# Antibody contacts with an L7Ae-family ribosomal protein

The target is ribosomal protein L7Ae/L30e/S12e/Gadd45 from Oscillospiraceae.

Target sequence: MANKLQGLLGFARRAGKLTFGTDAVLKDVAFGRALAVLLSTDASARTEKSVRRACEETKTPCLQTGLDKQRLGACIGRGDTAVAAITDASFAKRVIELCETAQQEDDGKYDHEISRT

Starting antibody Fv, numbered sequentially along each chain: VH: DVQLQESGPSLVKPSQTLSLTCSVTGDSFGAPMWSWIRKFPGNRLEYMGYVFFDGSADYNPSLKSRISITRDTSKNQYYLDLNSVTTEDTATYYCANTALQYWGQGTLVTVSA VL: DIVLTQSPATLSVTPGNSVSLSCRASQSIGDILHWYQQKSHESPRLLIKAAIIRASGIPSRFSGSGSGTDFTLSINSVETEDFGMYFCQQAKTEPPTFGGGTKLEIK

Predicted complex (target, then binder):
Amino acid sequence: MANKLQGLLGFARRAGKLTFGTDAVLKDVAFGRALAVLLSTDASARTEKSVRRACEETKTPCLQTGLDKQRLGACIGRGDTAVAAITDASFAKRVIELCETAQQEDDGKYDHEISRT
Amino acid sequence: DVQLQESGPSLVKPSQTLSLTCSVTGDSFGAPMWSWIRKFPGNRLEYMGYVFFDGSADYNPSLKSRISITRDTSKNQYYLDLNSVTTEDTATYYCANTALQYWGQGTLVTVSA
Amino acid sequence: DIVLTQSPATLSVTPGNSVSLSCRASQSIGDILHWYQQKSHESPRLLIKAAIIRASGIPSRFSGSGSGTDFTLSINSVETEDFGMYFCQQAKTEPPTFGGGTKLEIK
Repeated sequence: MANKLQGLLGFARRAGKLTFGTDAVLKDVAFGRALAVLLSTDASARTEKSVRRACEETKTPCLQTGLDKQRLGACIGRGDTAVAAITDASFAKRVIELCETAQQEDDGKYDHEISRT
Repeated sequence: DVQLQESGPSLVKPSQTLSLTCSVTGDSFGAPMWSWIRKFPGNRLEYMGYVFFDGSADYNPSLKSRISITRDTSKNQYYLDLNSVTTEDTATYYCANTALQYWGQGTLVTVSA
Repeated sequence: DIVLTQSPATLSVTPGNSVSLSCRASQSIGDILHWYQQKSHESPRLLIKAAIIRASGIPSRFSGSGSGTDFTLSINSVETEDFGMYFCQQAKTEPPTFGGGTKLEIK
């Protein structure tokens, strides 16, 4: 699941459809350019609060990737990256689907599978 | 909910510095970006610039040499300083949140001898 | 800077009728165009973001369309509370810029 997301984010970056870094993402959210925002698992509490608040105010999807800063950065060819944004509708739709599906599968399936083993 | 209130002088003399304060109350104290916008007589709007939560700012190039936007997070206040004003700076000045979704009521500043 | 040209400058309408307001950009801005309403003695209010997306609490009689350089705000069945100024704003290229506005007034 994470590999599919990482590959897609790499494609979005190469296509010029992804911004990264807290300040650039917040600017894209503020100006209506961000169509989906992606959080790392270890973004600071201040960063996450600021990003989620901006997304709530603008009705911009804000998604937990399940990737730490190192992995999120690596999949887009950058150093540690706390937050990224997708600026293309087709990429955003696909990324949202992947993040929501993975969240539902991990929460339900993982609990039941662990019980059996 | 979020309330923004501009305050400052309503009359400023040419060549002086116009200084305004935006005071923020309500649930949006954590908003990441705050903007200043002005509306001239005749209904022309101009985006002046913004300050981020980390204190960094960026400005409309037309104002770059004269403008400063700053903040004091302990007071939830955001400031506009516009230097060397002329009568052409007469306008209603607004502050607004990240997405320009919430605006203050605006304050009219007249620049006149 | 990107220039936004709004037309007409003034639009007179009888309540109950529908209207369309035009905003044209001097160069392509994709979909990054926002619409604001400002009633007399009030602050501007966001109506539409990104050309087509209604902001929270905005009635469905307001809709936006267009991309690139030509954008339209439509108001179906204008109500008396809709009279006032309407501004478009681009945020694709900094600095953000506003159109000159269309005044919607009672006929």

Every structure and binding effect described here is computed; none is measured.

## The surface near target Lys27 and Arg53

Round 1 makes heavy-chain Asp27Glu/Tyr50Arg, after which the binder is predicted to hold the target far more loosely than the starting design does. Heavy-chain Asp27 only grazes target Arg53, whereas heavy-chain Tyr50 hydrogen-bonds to target Lys27 and rests against target Phe31. The variant cannot be placed reliably, so its contacts are unknown. Trading an aromatic ring for a positive charge beside a lysine is a plausible cause, but the two mutations cannot be separated. The starting design remains the working design.

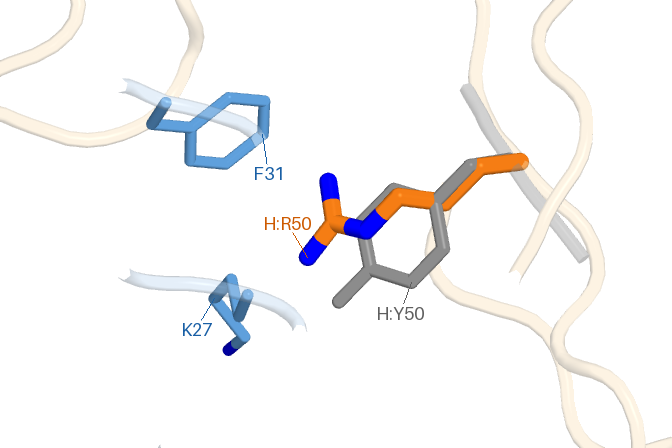
Heavy-chain Tyr50Arg is overlaid on the earlier pose near target Lys27 and Phe31, with the old side chain gray, the new one orange and target residues blue. Only one of the repeated predictions is pictured each time, with dashes for its possible hydrogen bonds; the text goes by what most predictions agree on, which may be fewer bonds.

Round 2 compares heavy-chain Gly30Ser with the working design, and predicted binding is about equivalent. The glycine in CDR-H1 has no lasting contact, while the serine hydrogen-bonds to target Arg53. Such a bond may gain little because both partners must give up bonds to water. The mutation is set aside.

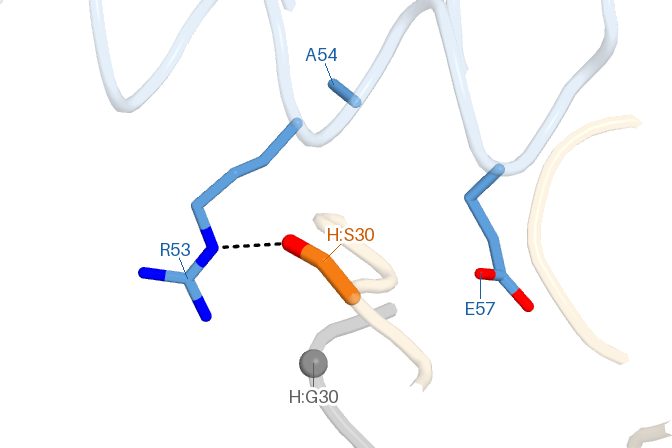
Heavy-chain Gly30Ser is shown near target Arg53, Ala54 and Glu57, with the old binder overlaid on the new pose.

In round 3, the modeled complex suggests that light-chain Glu94Trp does not appreciably change binding. The CDR-L3 glutamate forms a salt bridge with target Lys27 and touches target Phe31. Tryptophan keeps only the Phe31 contact, and heavy-chain Ser28 also loses its hydrogen bond to target Glu57. Either these polar links contribute little or the larger ring compensates. The glutamate stays.

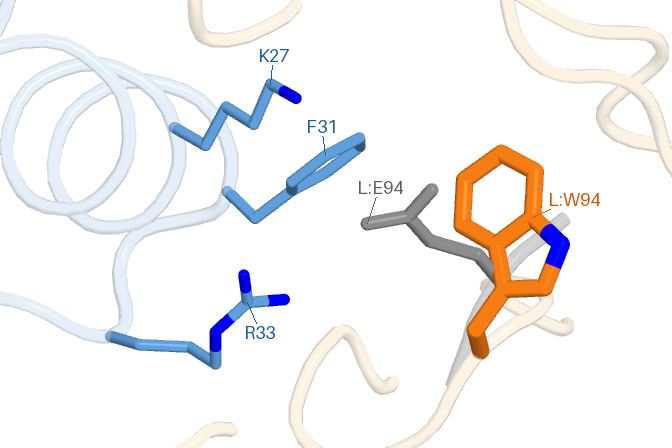
Light-chain Glu94Trp is shown with target Lys27, Phe31 and Arg33.

## CDR-H1 and CDR-H3 against the target's helices

Round 4 introduces heavy-chain Pro32Leu, which likely favors complex formation. Proline touches target Leu26 and Ala54. Leucine keeps both and extends to target Val29 and Ala30, while its backbone hydrogen-bonds to target Glu57. The branched side chain appears to cover this nonpolar helical patch more fully, and unlike proline, leucine has a backbone NH to donate. This variant becomes the working design.

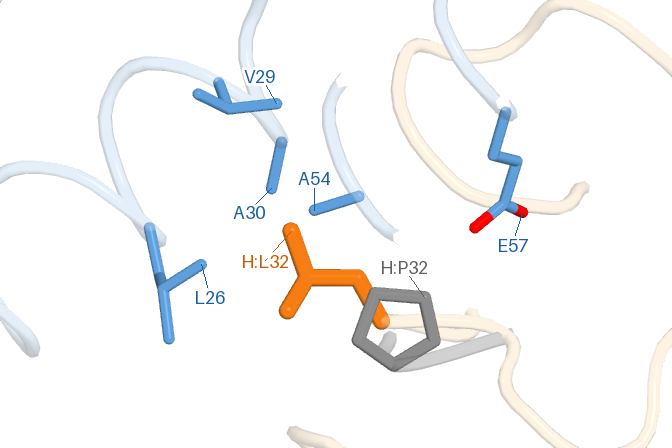
Heavy-chain Pro32Leu is shown among target Leu26, Val29, Ala30, Ala54 and Glu57, with the old binder overlaid on the new pose.

Applied in round 5, heavy-chain Phe29Leu is predicted to be roughly neutral for binding. The phenylalanine makes no consistent target contact. Leucine lies against target Arg53 and hydrogen-bonds to it through its backbone, but heavy-chain Tyr50 loses its bond to target Lys27. The gain and loss may cancel, or both may be minor. The working design is unchanged.

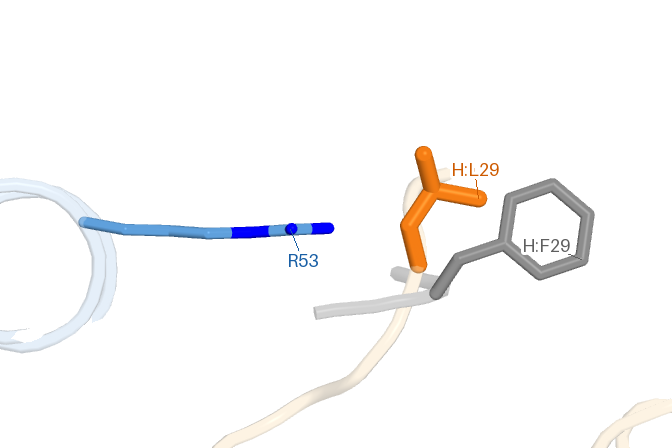
Heavy-chain Phe29Leu is shown beside target Arg53.

After heavy-chain Thr98Met in round 6, the binder is expected to hold the target more loosely than the working design does. This CDR-H3 threonine now touches target Ala30 and Thr58 and hydrogen-bonds to target Glu57. Methionine retains the packing and reaches target Ala54, but it has no hydroxyl to offer the carboxylate. The added nonpolar contact apparently cannot repay the lost bond, and the mutation is dropped.

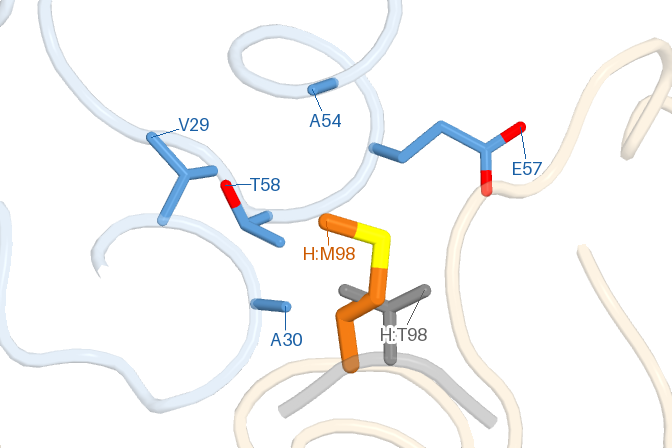
Heavy-chain Thr98Met is shown with target Ala30, Ala54, Glu57 and Thr58.

Round 7 sets heavy-chain Thr98Ile against the working design, and predicted binding is weaker. Isoleucine is branched like threonine but entirely nonpolar. It touches target Ala30 and Phe31, giving up the Glu57 bond and the Thr58 contact, while heavy-chain Leu32 loses touch with target Val29 and Ala54. As with methionine, the missing hydroxyl is a likely cost, and the extra bulk may also disturb the neighboring loop. Threonine stays.

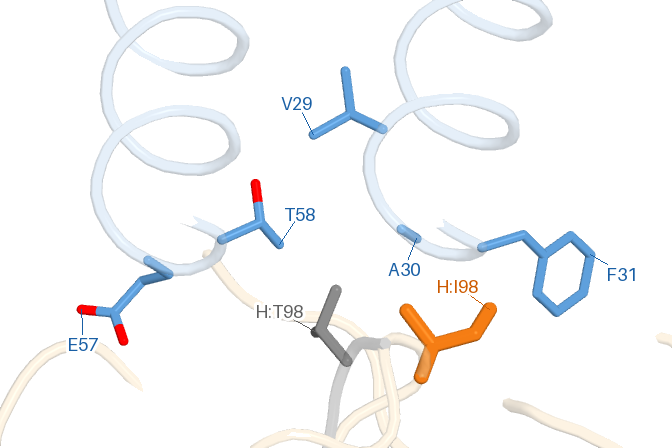
Heavy-chain Thr98Ile is shown with target Ala30, Phe31, Glu57 and Thr58.

In round 8, the model suggests that heavy-chain Gly30Ser/Thr98Ser tightens binding. Heavy-chain Ser30 merely brushes target Arg53, much as the glycine does. Heavy-chain Ser98 preserves the hydrogen bond to target Glu57 but sheds threonine's packing against target Ala30 and Thr58.

The surroundings adjust too. Heavy-chain Phe52 reaches target Ala30, and heavy-chain Gln101 touches target Thr58 and bonds to the Glu57 backbone. Heavy-chain Tyr50 loses its bond to target Lys27, and light-chain His34 releases the target's Phe31 backbone and Gly32. A smaller hydroxyl-bearing residue at heavy-chain position 98 may let the loops settle better. However, Thr98Ser is not tested alone, and Gly30Ser's neutral result comes from an earlier background, so the credit belongs to the pair. Both enter the working design.

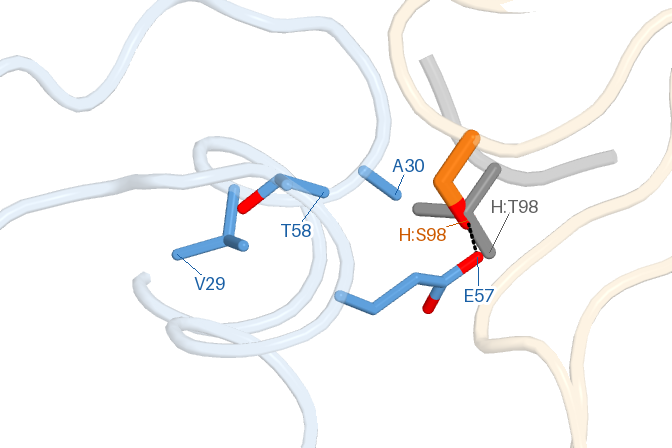
Heavy-chain Thr98Ser is shown with target Val29, Ala30, Glu57 and Thr58.

## The loops around target Ala30 to Arg33

Round 9 makes light-chain Ala91Ser, which likely promotes complex formation. In the working design, this CDR-L3 alanine hydrogen-bonds to target Arg33 through its own backbone. Serine keeps that bond, adds one to the backbone of target Phe31 and nestles against the same residue. Carbonyls at the end of a helix often lack partners, and a small hydroxyl seems well suited to supplying one here. The mutation is carried forward.

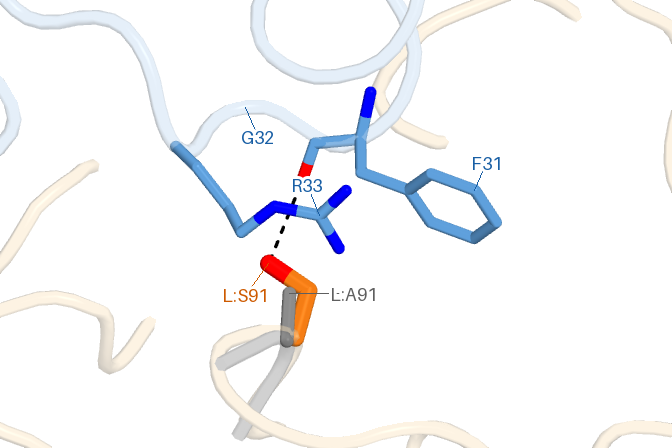
Light-chain Ala91Ser is shown with target Phe31, Gly32 and Arg33.

In round 10, heavy-chain Phe52Ser with light-chain Ile32Phe is predicted to be detrimental to binding. Heavy-chain Phe52 in CDR-H2 covers target Leu26, Lys27 and Ala30, whereas serine makes no lasting contact. Light-chain Phe32 keeps isoleucine's contact with target Arg33 and adds target Thr87. Heavy-chain Ser98 gains a backbone bond to target Glu57, but heavy-chain Phe53 leaves target Leu26 and light-chain Ser91 no longer lies against target Phe31. Uncovering the helix probably outweighs the gains, although neither mutation is isolated. Neither is kept.

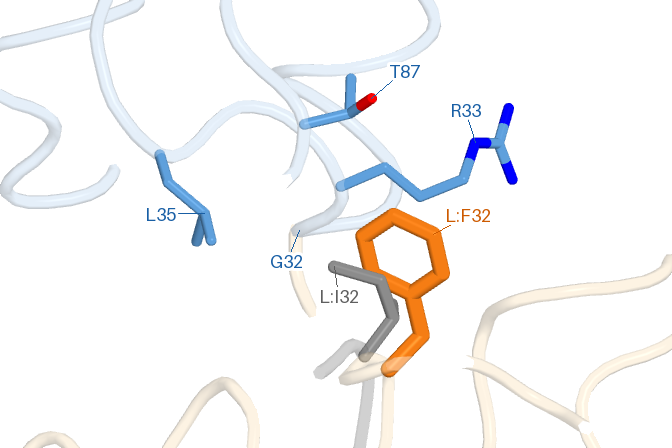
Light-chain Ile32Phe is shown with target Gly32, Arg33, Leu35 and Thr87.

After round 11's heavy-chain Phe52Arg with light-chain Ser91Ile, the binder is predicted to grip the target far more loosely than the working design does. The arginine exchanges the ring's broad packing for a salt bridge with target Asp23. The isoleucine touches target Gly32 and Arg33 and retains the backbone bond to Arg33, but loses serine's bond and packing with target Phe31. Either change could be costly, and the new salt bridge does not rescue the pair, which is discarded.

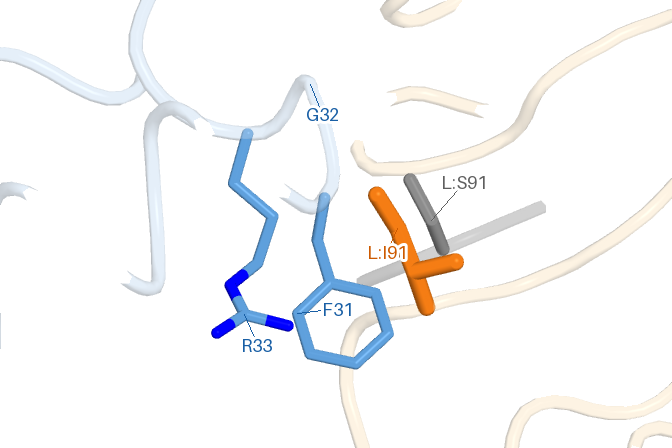
Light-chain Ser91Ile is shown with target Phe31, Gly32 and Arg33.

Round 12 compares heavy-chain Phe29Leu/Ser98Gly with the working design, and computed binding is much weaker. Heavy-chain Leu29 only skims target Arg53 and Glu57, where phenylalanine has no stable contact. Heavy-chain Gly98 loses serine's bond to target Glu57 and scarcely reaches target Ala30 and Phe31. Phe29Leu alone is about neutral in an earlier background, so suspicion falls on the glycine, which removes the hydroxyl and may make the loop more flexible. The pair is not adopted.

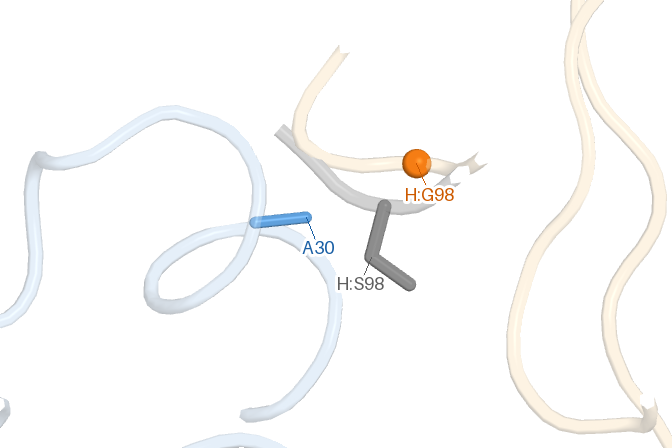
Heavy-chain Ser98Gly is shown near target Ala30, with the old binder overlaid on the new pose.

In round 13, modeling suggests that heavy-chain Ala99Leu with light-chain Ser91Lys greatly loosens binding. Heavy-chain Ala99 shares a backbone-to-backbone hydrogen bond with target Ala30, which leucine exchanges for contact with target Thr58. Light-chain Lys91 still touches target Phe31 and bonds to Arg33 through its backbone, but the bond to the Phe31 backbone disappears.

Light-chain His34 regains its contacts with target Phe31 and Gly32, and light-chain Lys49 bonds to target Thr60, without making up the deficit. Larger side chains may spoil the close approach to the target's backbone, though their separate effects are unknown. The working design stands.

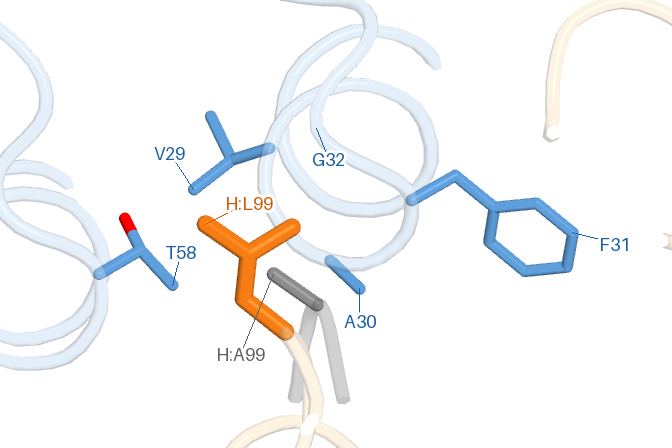
Heavy-chain Ala99Leu is shown with target Ala30, Phe31, Gly32 and Thr58.

## The helix face at target Leu26 and Lys27

Round 14 introduces heavy-chain Leu32Arg, which likely disfavors complex formation. Of leucine's partners on the target, arginine retains Leu26 but abandons Val29, Ala30 and Ala54. It reaches instead to target Ser50 and Arg46, bringing like charges together.

The pose shifts: heavy-chain Met33 and Tyr50 come to lie against target Lys27, and heavy-chain Tyr47 against target Phe31. Meanwhile, heavy-chain Phe52 and Phe53 leave target Leu26, and heavy-chain Ser98 loses target Glu57. A long, charged side chain seems poorly matched to the nonpolar patch, and leucine stays.

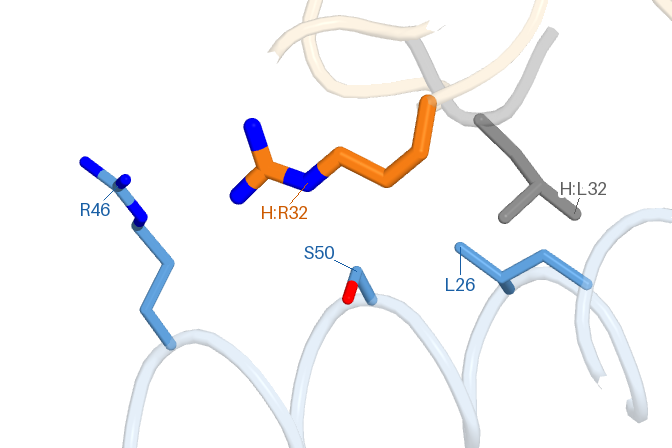
Heavy-chain Leu32Arg is shown with target Leu26, Arg46 and Ser50, with the old binder overlaid on the new pose.

In round 15, heavy-chain Phe29Met with light-chain Glu94Leu is predicted to be about neutral for binding. Neither residue at heavy-chain position 29 engages the target consistently. Light-chain Leu94 keeps the contact with target Phe31 and loses the salt bridge to target Lys27, as tryptophan does in round 3. Together, these rounds suggest that the salt bridge is dispensable. The pair is not carried forward.

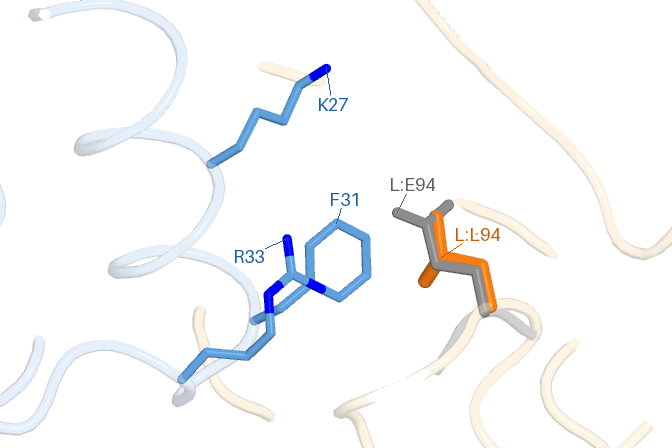
Light-chain Glu94Leu is shown with target Lys27, Phe31 and Arg33.

## What the target wants from a binder

The best design is the one from round 9, carrying heavy-chain Gly30Ser/Pro32Leu/Thr98Ser and light-chain Ala91Ser. It is predicted to bind far better than the starting design, and its interface is modeled with confidence.

Final sequence: VH: DVQLQESGPSLVKPSQTLSLTCSVTGDSFSALMWSWIRKFPGNRLEYMGYVFFDGSADYNPSLKSRISITRDTSKNQYYLDLNSVTTEDTATYYCANSALQYWGQGTLVTVSA VL: DIVLTQSPATLSVTPGNSVSLSCRASQSIGDILHWYQQKSHESPRLLIKAAIIRASGIPSRFSGSGSGTDFTLSINSVETEDFGMYFCQQSKTEPPTFGGGTKLEIK

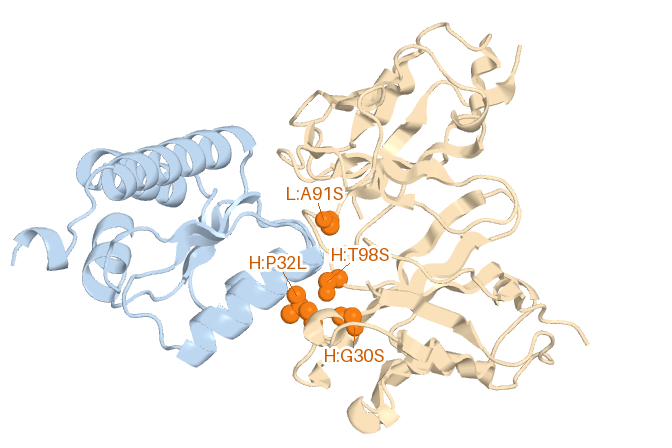
The whole final complex is shown with the target pale blue, the binder pale orange and the side chains that differ from the start as orange spheres.

The predictions favor nonpolar coverage of the target's helical surface. Leucine at heavy-chain position 32 suits the patch of target Leu26, Val29, Ala30 and Ala54 better than proline or arginine. Heavy-chain Phe52 and Phe53 extend that coverage, while heavy-chain Met33 and Tyr50 and light-chain Pro96 surround target Phe31. The rings at heavy-chain positions 50 and 52 look worth retaining, though their replacements are tested only in pairs.

Beside this surface, the predictions favor small residues that make well-placed hydrogen bonds: heavy-chain Ser98 to target Glu57, light-chain Ser91 to the target's Phe31 backbone, and heavy-chain Ala99 through its backbone to target Ala30. Heavy-chain position 29 and light-chain position 94 appear tolerant of the hydrophobic substitutions tried.

The predictions argue against removing the hydroxyl at heavy-chain position 98 and, less directly, against enlarging heavy-chain Ala99 or light-chain Ser91. Above all, they favor keeping the nonpolar side chains that cover the target's helices over exchanging them for positive charges, even when a new salt bridge forms.